# Mutations in a minibinder against ribosomal protein S8

The starting design is a helical minibinder of 72 residues, modelled with its first two helices lying against ribosomal protein S8 from Basidiomycota.

Target sequence: MPLHADLCTILQNASRARLRSIPIASTKDNLSILSILLQHGFIHNVVRGTQTGPSPILYTSASPAARRLWVDLKFRPDDRPVLEKMNVVSKPSRKLTMDKDELLRFATGRRAKFVKPLDMGEIGIVDCGKNGWWEVRDAIRRGYGGEVVARVS

Starting design: DEEVQRYHNFAIALLEEEMREQAKEIIKLAIKKGLVKELKELVKEYDESIGNNELIDKFEEIEKEAKKELSQ

Backbone model:
Amino acid sequence: MPLHADLCTILQNASRARLRSIPIASTKDNLSILSILLQHGFIHNVVRGTQTGPSPILYTSASPAARRLWVDLKFRPDDRPVLEKMNVVSKPSRKLTMDKDELLRFATGRRAKFVKPLDMGEIGIVDCGKNGWWEVRDAIRRGYGGEVVARVS
Amino acid sequence: DEEVQRYHNFAIALLEEEMREQAKEIIKLAIKKGLVKELKELVKEYDESIGNNELIDKFEEIEKEAKKELSQ
């Protein structure tokens, strides 16, 4: 069961509910995803902490299972969330990997592997294995392929 | 002020997880926005608060690489 599918659901539900700050399990995969979201302006902030709240000091002393990433969601002046949709692409029932050329088609309005291409303003998140997790265009620039985990808009 | 604090939060988290290339991307963002000096000071303060100098050393090494890559 991919933990990033839970993150997609949690973030999308929190945005729809207008929750300003939410705790996420602290994992390398979640940190990678949140870093990409921050870089592309979908979230406002991430602070390390525990179940009781953001606290980098308490995070350091906490067990791995007790550690949390506190995500500050971003909203427009009219109260619409900046992160509107976050959908899993690759699923356990249908794993989806793309090489660099397929990612390029995916990012530039062409179909790859029967998946709808990324829309304007949409980003894709790729698990590039040992190379880490990257946004589609970043993966292309670095020459990486990988499992297309999620799309965010 | 709040922007540099957000980069600091991420940089520290990424460096402590040894996610060097991802930390470099955050540092590149800080460089582009003219905030890398302030970010470095915050990382140094964090290191000192935990009695350590490992993160600032890693930060400076990565910063050098980031500047080189941004210049080409």
């Amino acid at each position: 069961m991919p933990l990033h599918a839970d993150l997609c659901t949690i973030l999308q539900n929190a945005s729809r509910a207008r929750l300003r700050s939410i705790p996420i399990a602290s994992t390398k995969d979640n940190l990678s995803i949140l870093s990409i979201l921050l870089q592309h302006g979908f979230i406002h902030n991430v602070v390390r902490g525990t179940q009781t709240g953001p606290s980098p000091i308490l995070y350091t002393s906490a067990s791995p299972a007790a550690r949390r990433l506190w995500v500050d969601l971003k909203f427009r002046p009219d109260d619409r969330p900046v992160l509107e949709k976050m959908n899993v692409v690759s699923k356990p029932s249908r794993k989806l990997t793309m090489d660099k050329d397929e990612l390029l088609r995916f990012a530039t309005g062409r179909r790859a592997k029967f998946v709808k291409p990324l829309d304007m303003g949409e980003i894709g998140i790729v698990d590039c294995g040992k190379n880490g997790w990257w946004e589609v265009r970043d993966a292309i620039r670095r020459g990486y392929g990988g499992e297309v985990v999620a799309r965010v808009s | 002020d709040e922007e540099v604090q957000r980069y600091h939060n991420f940089a520290i988290a990424l460096l402590e997880e040894e996610m060097r290339e991802q930390a470099k991307e955050i540092i590149k963002l800080a460089i582009k926005k003219g905030l890398v000096k302030e970010l470095k000071e915050l990382v140094k303060e964090y290191d000192e608060s935990i009695g350590n100098n490992e993160l600032i050393d890693k930060f400076e090494e990565i910063e050098k690489e980031a500047k080189k890559e941004l210049s080409q």

On the binder's first helix, Phe10 sits among target Leu31, Leu34, Ser35, Leu38 and Val46, with Ala13 and Leu14 also against Leu31. The second helix faces target Gln39, Trp134 and Arg142, and binder Tyr46 reaches from the third to target Arg48.

All structures, and all verdicts on whether binding rises, falls or holds, are computed rather than measured. Each trial mutates the reference, the best design so far, and is compared with it.

Trial 1. E25M+L29N comes out behind in the prediction. In the reference, binder Glu25 lies against target Trp134 and forms a salt bridge with Arg142, while binder Leu29 touches target Gln39. The variant has no reliable placement. Losing the charge or the nonpolar contact could each be responsible.

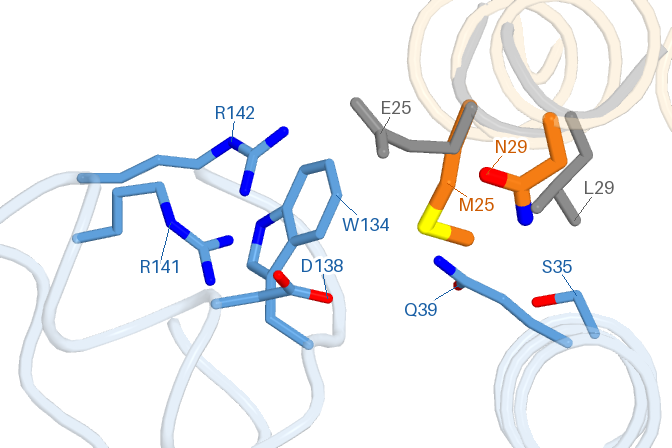
E25M+L29N near target Gln39, Trp134 and Arg142, with old side chains gray, new ones orange and target residues blue. Dashes in these pictures mark polar contacts in a single prediction; only those that persist from model to model count as bonds in the text.

Trial 2. M19L is superior by the score and becomes the reference. This loop residue moves its contact from target Ser32 to Leu31. A branched hydrocarbon plausibly suits that leucine, extending the nonpolar cover provided by the first helix.

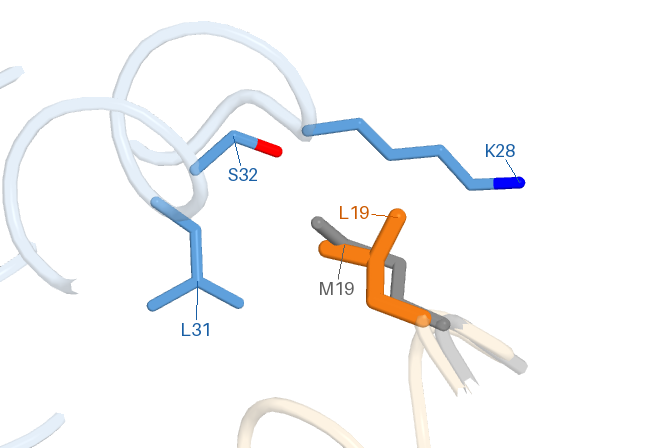
M19L with target Lys28, Leu31 and Ser32.

Trial 3. Q22L+L29M has a strongly positive predicted effect, and both mutations are kept. Binder Gln22 touches target Trp134 and hydrogen-bonds to the backbone of Trp133; leucine gives up that bond but rests on both Trp134 and Ser32. Met29 retains the contact with target Gln39, and binder Phe10 additionally reaches target Ile43. This trial cannot divide the credit between the mutations.

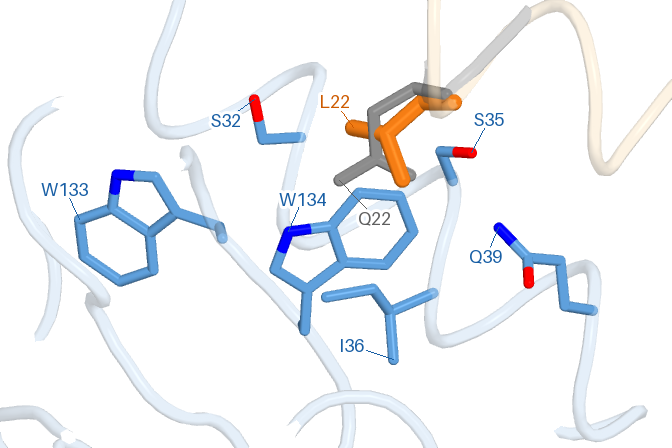
Q22L with target Ser32, Trp133 and Trp134.

Trial 4. L14F+E25G comes out far behind in the prediction. Binder Leu14 had rested on target Leu31 and Ser35, and Glu25 on target Gln39, Trp134 and Arg142. No dependable binding mode remains. The ring may crowd the target helix, while glycine removes a salt bridge and tends to loosen helices.

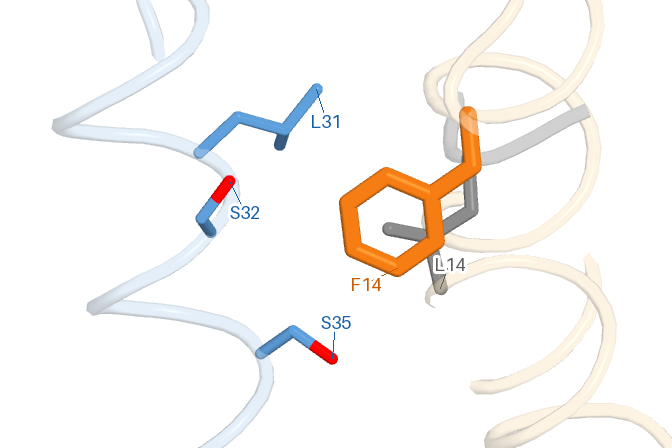
L14F with target Leu31, Ser32 and Ser35.

Trial 5. F10Y is markedly inferior by the score. Binder Phe10 fills the largely nonpolar patch around target Leu31, Leu38, Ile43 and Val46, whereas the tyrosine variant cannot be placed with confidence. The only addition is a hydroxyl, which suggests that the site lacks room or a hydrogen-bonding partner for it.

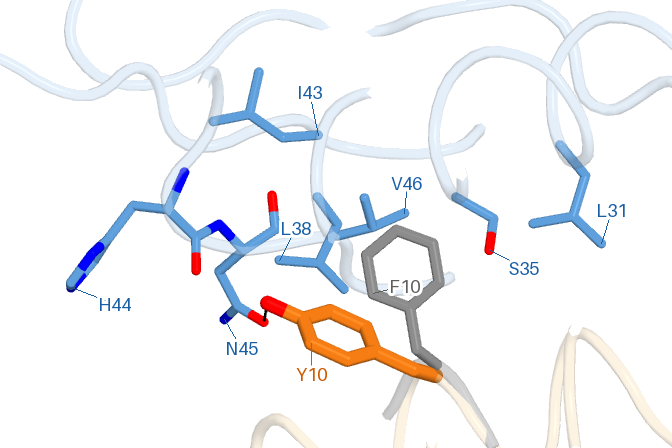
F10Y with target Leu31, Leu38, Ile43 and Val46.

Trial 6. E16Q has a negative predicted effect. The salt bridge from binder Glu16 to target Arg48 becomes a neutral hydrogen bond, and binder Phe10 loses touch with target Ile43. Since the two side chains are similar in shape, the charge probably matters.

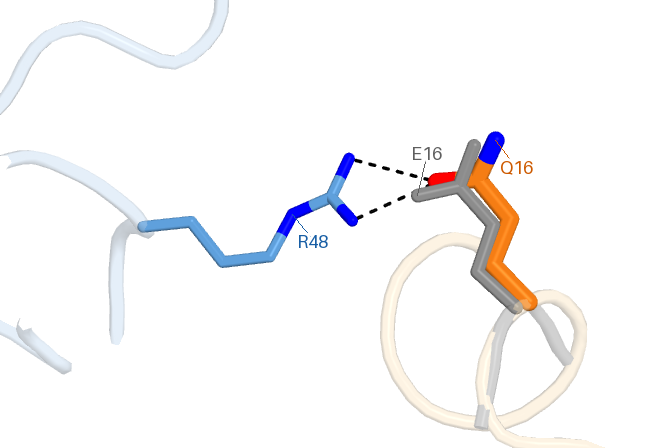
E16Q with target Arg48.

Trial 7. F10N+L14V falls well behind in the prediction. The original binder residues together cover target Leu31 and Ser35, with Phe10 extending to Val46; the variant's position is uncertain. Asparagine is probably too polar for this patch, and valine may be too short, but their effects are not separated.

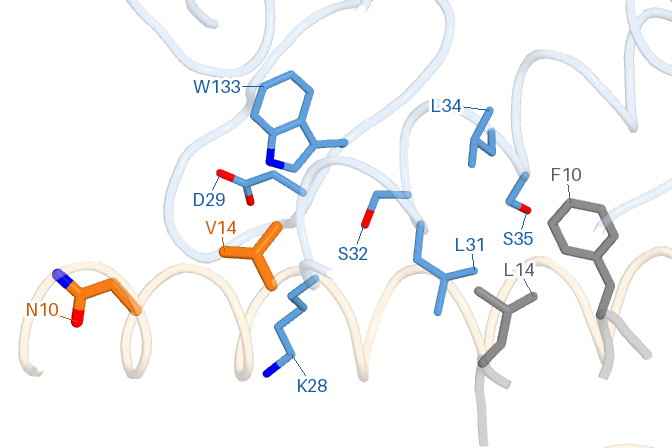
F10N+L14V, laid onto the earlier design's pose, with target Leu31, Leu34 and Ser35.

Trial 8. L14M+E21D is far inferior by the score. Binder Leu14 had met target Leu31 and Ser35, while Glu21 lay on target Trp134 and paired with Arg142. The model finds no convincing arrangement afterward. Both mutations preserve chemical class, so shape or reach may be the difficulty.

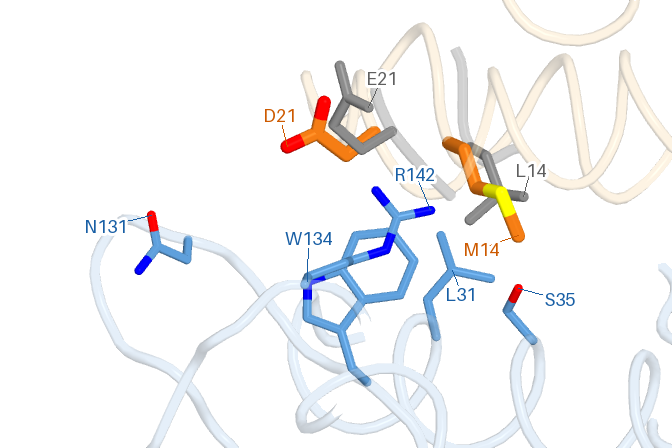
L14M+E21D with target Leu31, Ser35, Trp134 and Arg142.

Trial 9. For A13V+I26L, the predicted effect is strongly negative. Binder Ala13 fits against target Leu31 and Arg48, and Ile26 only grazes target Ser35, Leu38 and Gln39. The variant lacks a trustworthy placement. Valine may be too bulky for the space alanine occupies, although the reshaped side chain at 26 could also contribute.

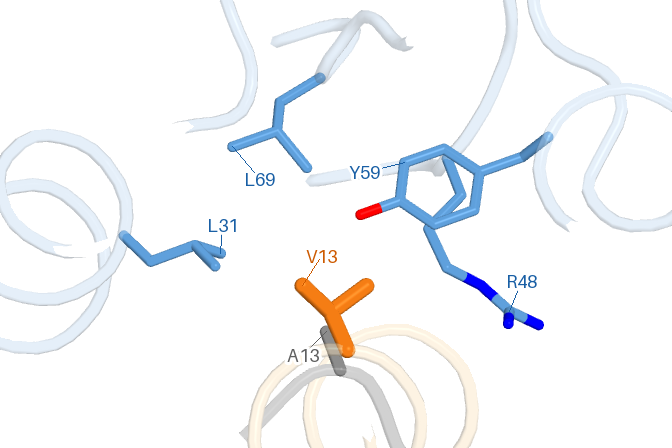
A13V with target Leu31, Arg48 and Tyr59.

Trial 10. A11V comes out ahead in the prediction and is carried forward. Neither alanine nor valine at this first-helix position touches the target consistently, so the contacts do not explain the gain. Better packing within the binder is one possibility.

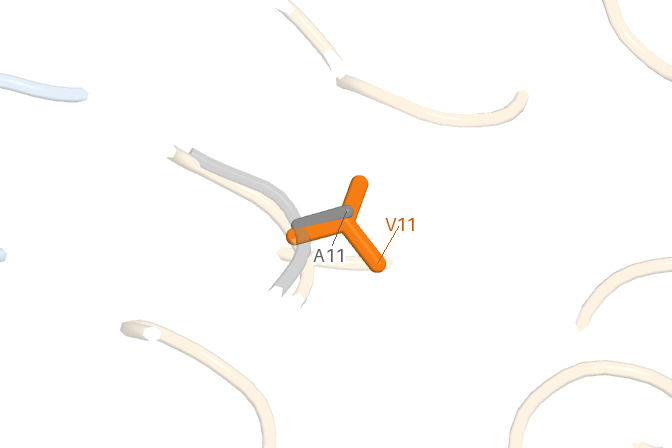
A11V, with no target residue close enough to be drawn.

Trial 11. L22A+M29L is much inferior by the score. Alanine gives up the contacts of Leu22 with target Ser32 and Trp134 and only brushes Ser35; Leu29 still meets target Gln39. The first helix also changes its contacts. Binder Asn9 loses a hydrogen bond to target Asn45, and binder Ala13 and Leu14 leave target Leu31 and Ser35, respectively. New contacts from binder Arg6 to target His44 and binder Ile12 to target Arg48 evidently do not compensate.

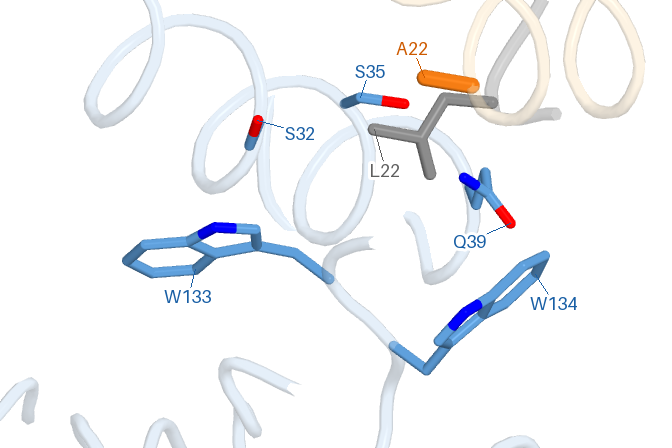
L22A with target Ser32, Ser35 and Trp134.

Trial 12. L22S comes out about level in the prediction, and the reference keeps leucine. Serine likewise leaves target Ser32 and Trp134 and only skims Ser35. Binder Leu14 loses target Ser35, and binder Glu21 loses its salt bridge to target Arg142. A large side chain at 22 thus appears dispensable. This points to position 29 as the likelier driver in trials 3 and 11, although it is never mutated alone.

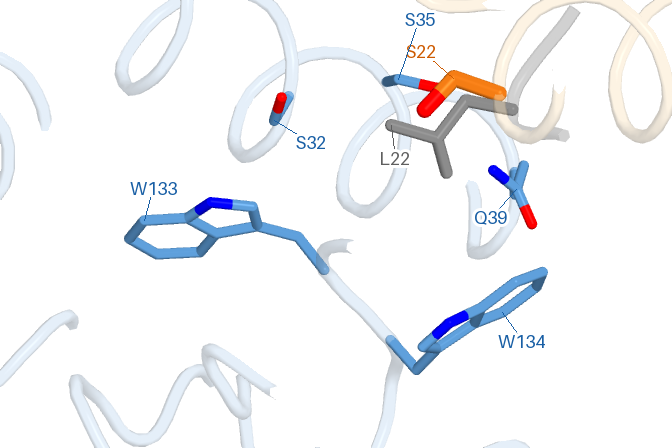
L22S with target Ser32, Ser35 and Trp134.

Trial 13. I26N has a large negative predicted effect. Binder Ile26 makes only glancing contact with target Ser35, Leu38 and Gln39, yet the asparagine variant has no reliable binding mode. Such light contacts hardly explain the loss; isoleucine may instead support the packing of the binder's helices.

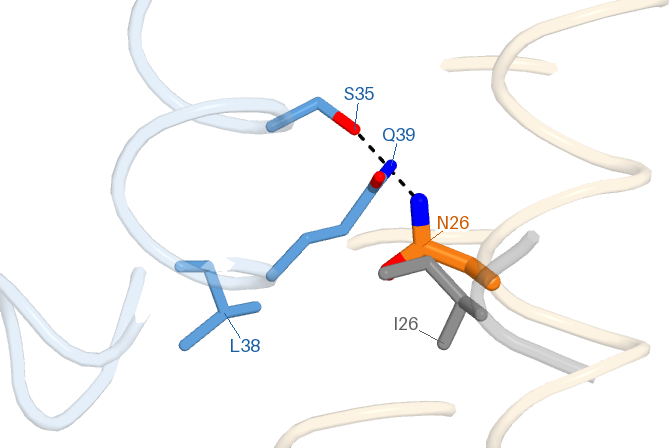
I26N with target Ser35, Leu38 and Gln39.

Trial 14. L14F+Y46K trails far behind in the prediction. Binder Leu14 had covered target Leu31 and Ser35, with binder Tyr46 at the fringe of target Arg48 and Thr60. The variant cannot be positioned dependably. Phenylalanine may crowd the interface, as proposed in trial 4, and lysine could bring a repelling charge near Arg48.

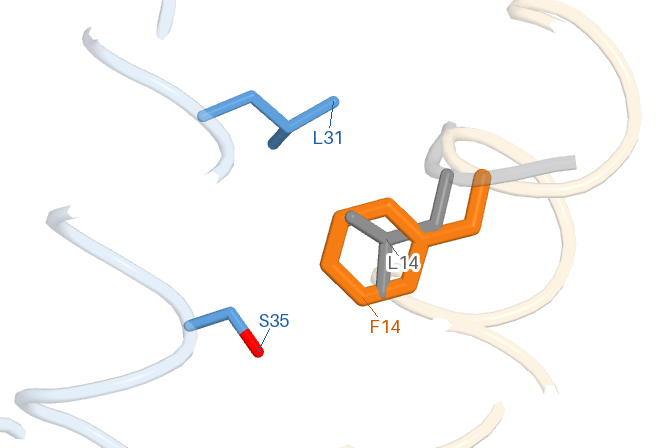
L14F with target Leu31 and Ser35.

Trial 15. A13I+E25H is greatly inferior by the score. The mutations replace binder Ala13, against target Leu31 and Arg48, and binder Glu25, against target Gln39, Trp134 and Arg142. No credible placement results. Crowding at 13 and loss of the acid at 25 both fit earlier trials, and either could suffice.

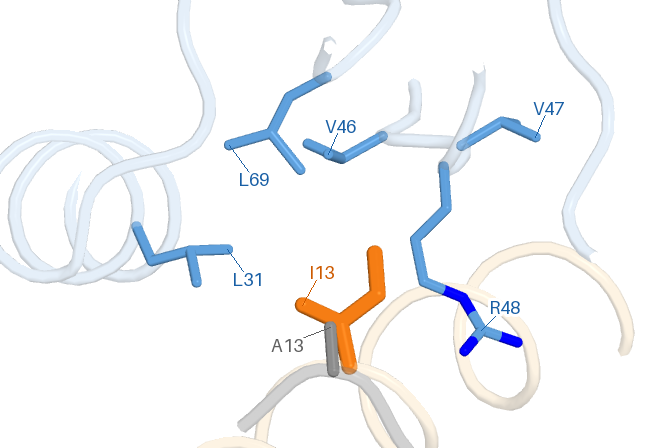
A13I with target Leu31, Val46 and Arg48.

Trial 16. For R6H+I26S, the predicted effect is strongly negative. Binder Arg6 had lain along target His44 and Asn45, hydrogen-bonding to the His44 backbone, while Ile26 lightly touched the target helix. The resulting complex is uncertain. Histidine may lack the reach for that bond, but a polar residue at 26 is enough for a large loss in trial 13.

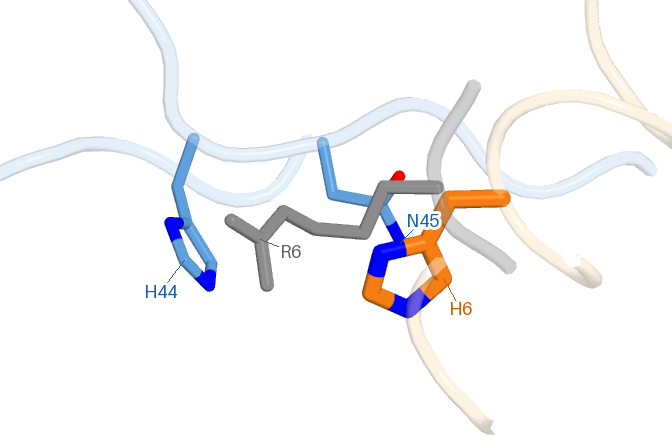
R6H with target His44 and Asn45.

Trial 17. E2D+F10I comes out far ahead in the prediction and becomes the reference. Binder position 2 has no lasting target contact before or after. Ile10 keeps target Ser35 and Val46 but gives up Leu31, Leu34, Leu38 and Ile43, while binder Asn9 gains target Val47. A compact nonpolar residue may let the helix settle better against the target strand. Position 10 is the likelier cause, but neither mutation is isolated.

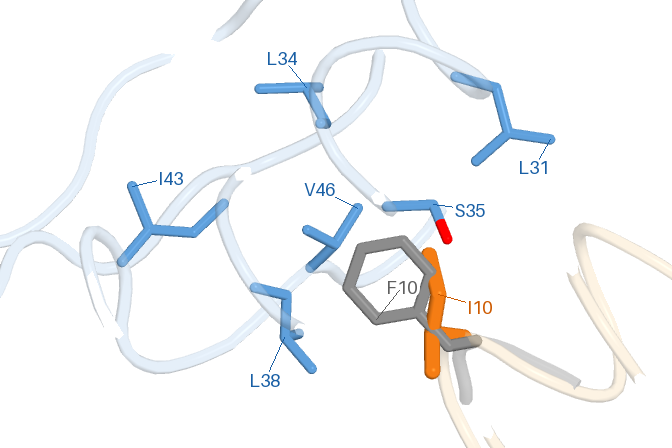
F10I with target Leu31, Ser35, Leu38 and Val46.

The best design overall carries E2D+F10I+A11V+M19L+Q22L+L29M. It is far superior to the start by the score, and its interface is modelled with confidence.

Final design: DDEVQRYHNIVIALLEEELRELAKEIIKMAIKKGLVKELKELVKEYDESIGNNELIDKFEEIEKEAKKELSQ

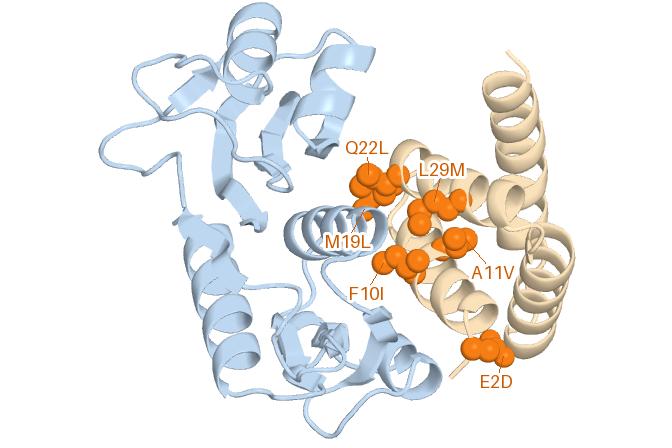
The final complex, with the target pale blue, the binder pale orange and side chains that differ from the start as orange spheres.

The predictions favor nonpolar cover over target Leu31, Ser35 and Val46. This means isoleucine at binder position 10, leucine at 19, and retention of Ala13 and Leu14, whose replacements all lose ground, though only in paired mutations. On the second helix they favor Ile26 and probably Met29, both facing target Gln39, while position 22 accepts leucine or serine. Val11 helps without steady target contact.

Around this core, the predictions favor an acid at binder position 16 for target Arg48. Less directly, they support keeping binder Glu21 and Glu25 near target Trp134 and Arg142, and binder Arg6 along target His44. They disfavor tyrosine at binder position 10 and asparagine at 26. Paired mutations also suggest avoiding asparagine at 10, added bulk at 13 or 14, and loss of the negative charge at 25.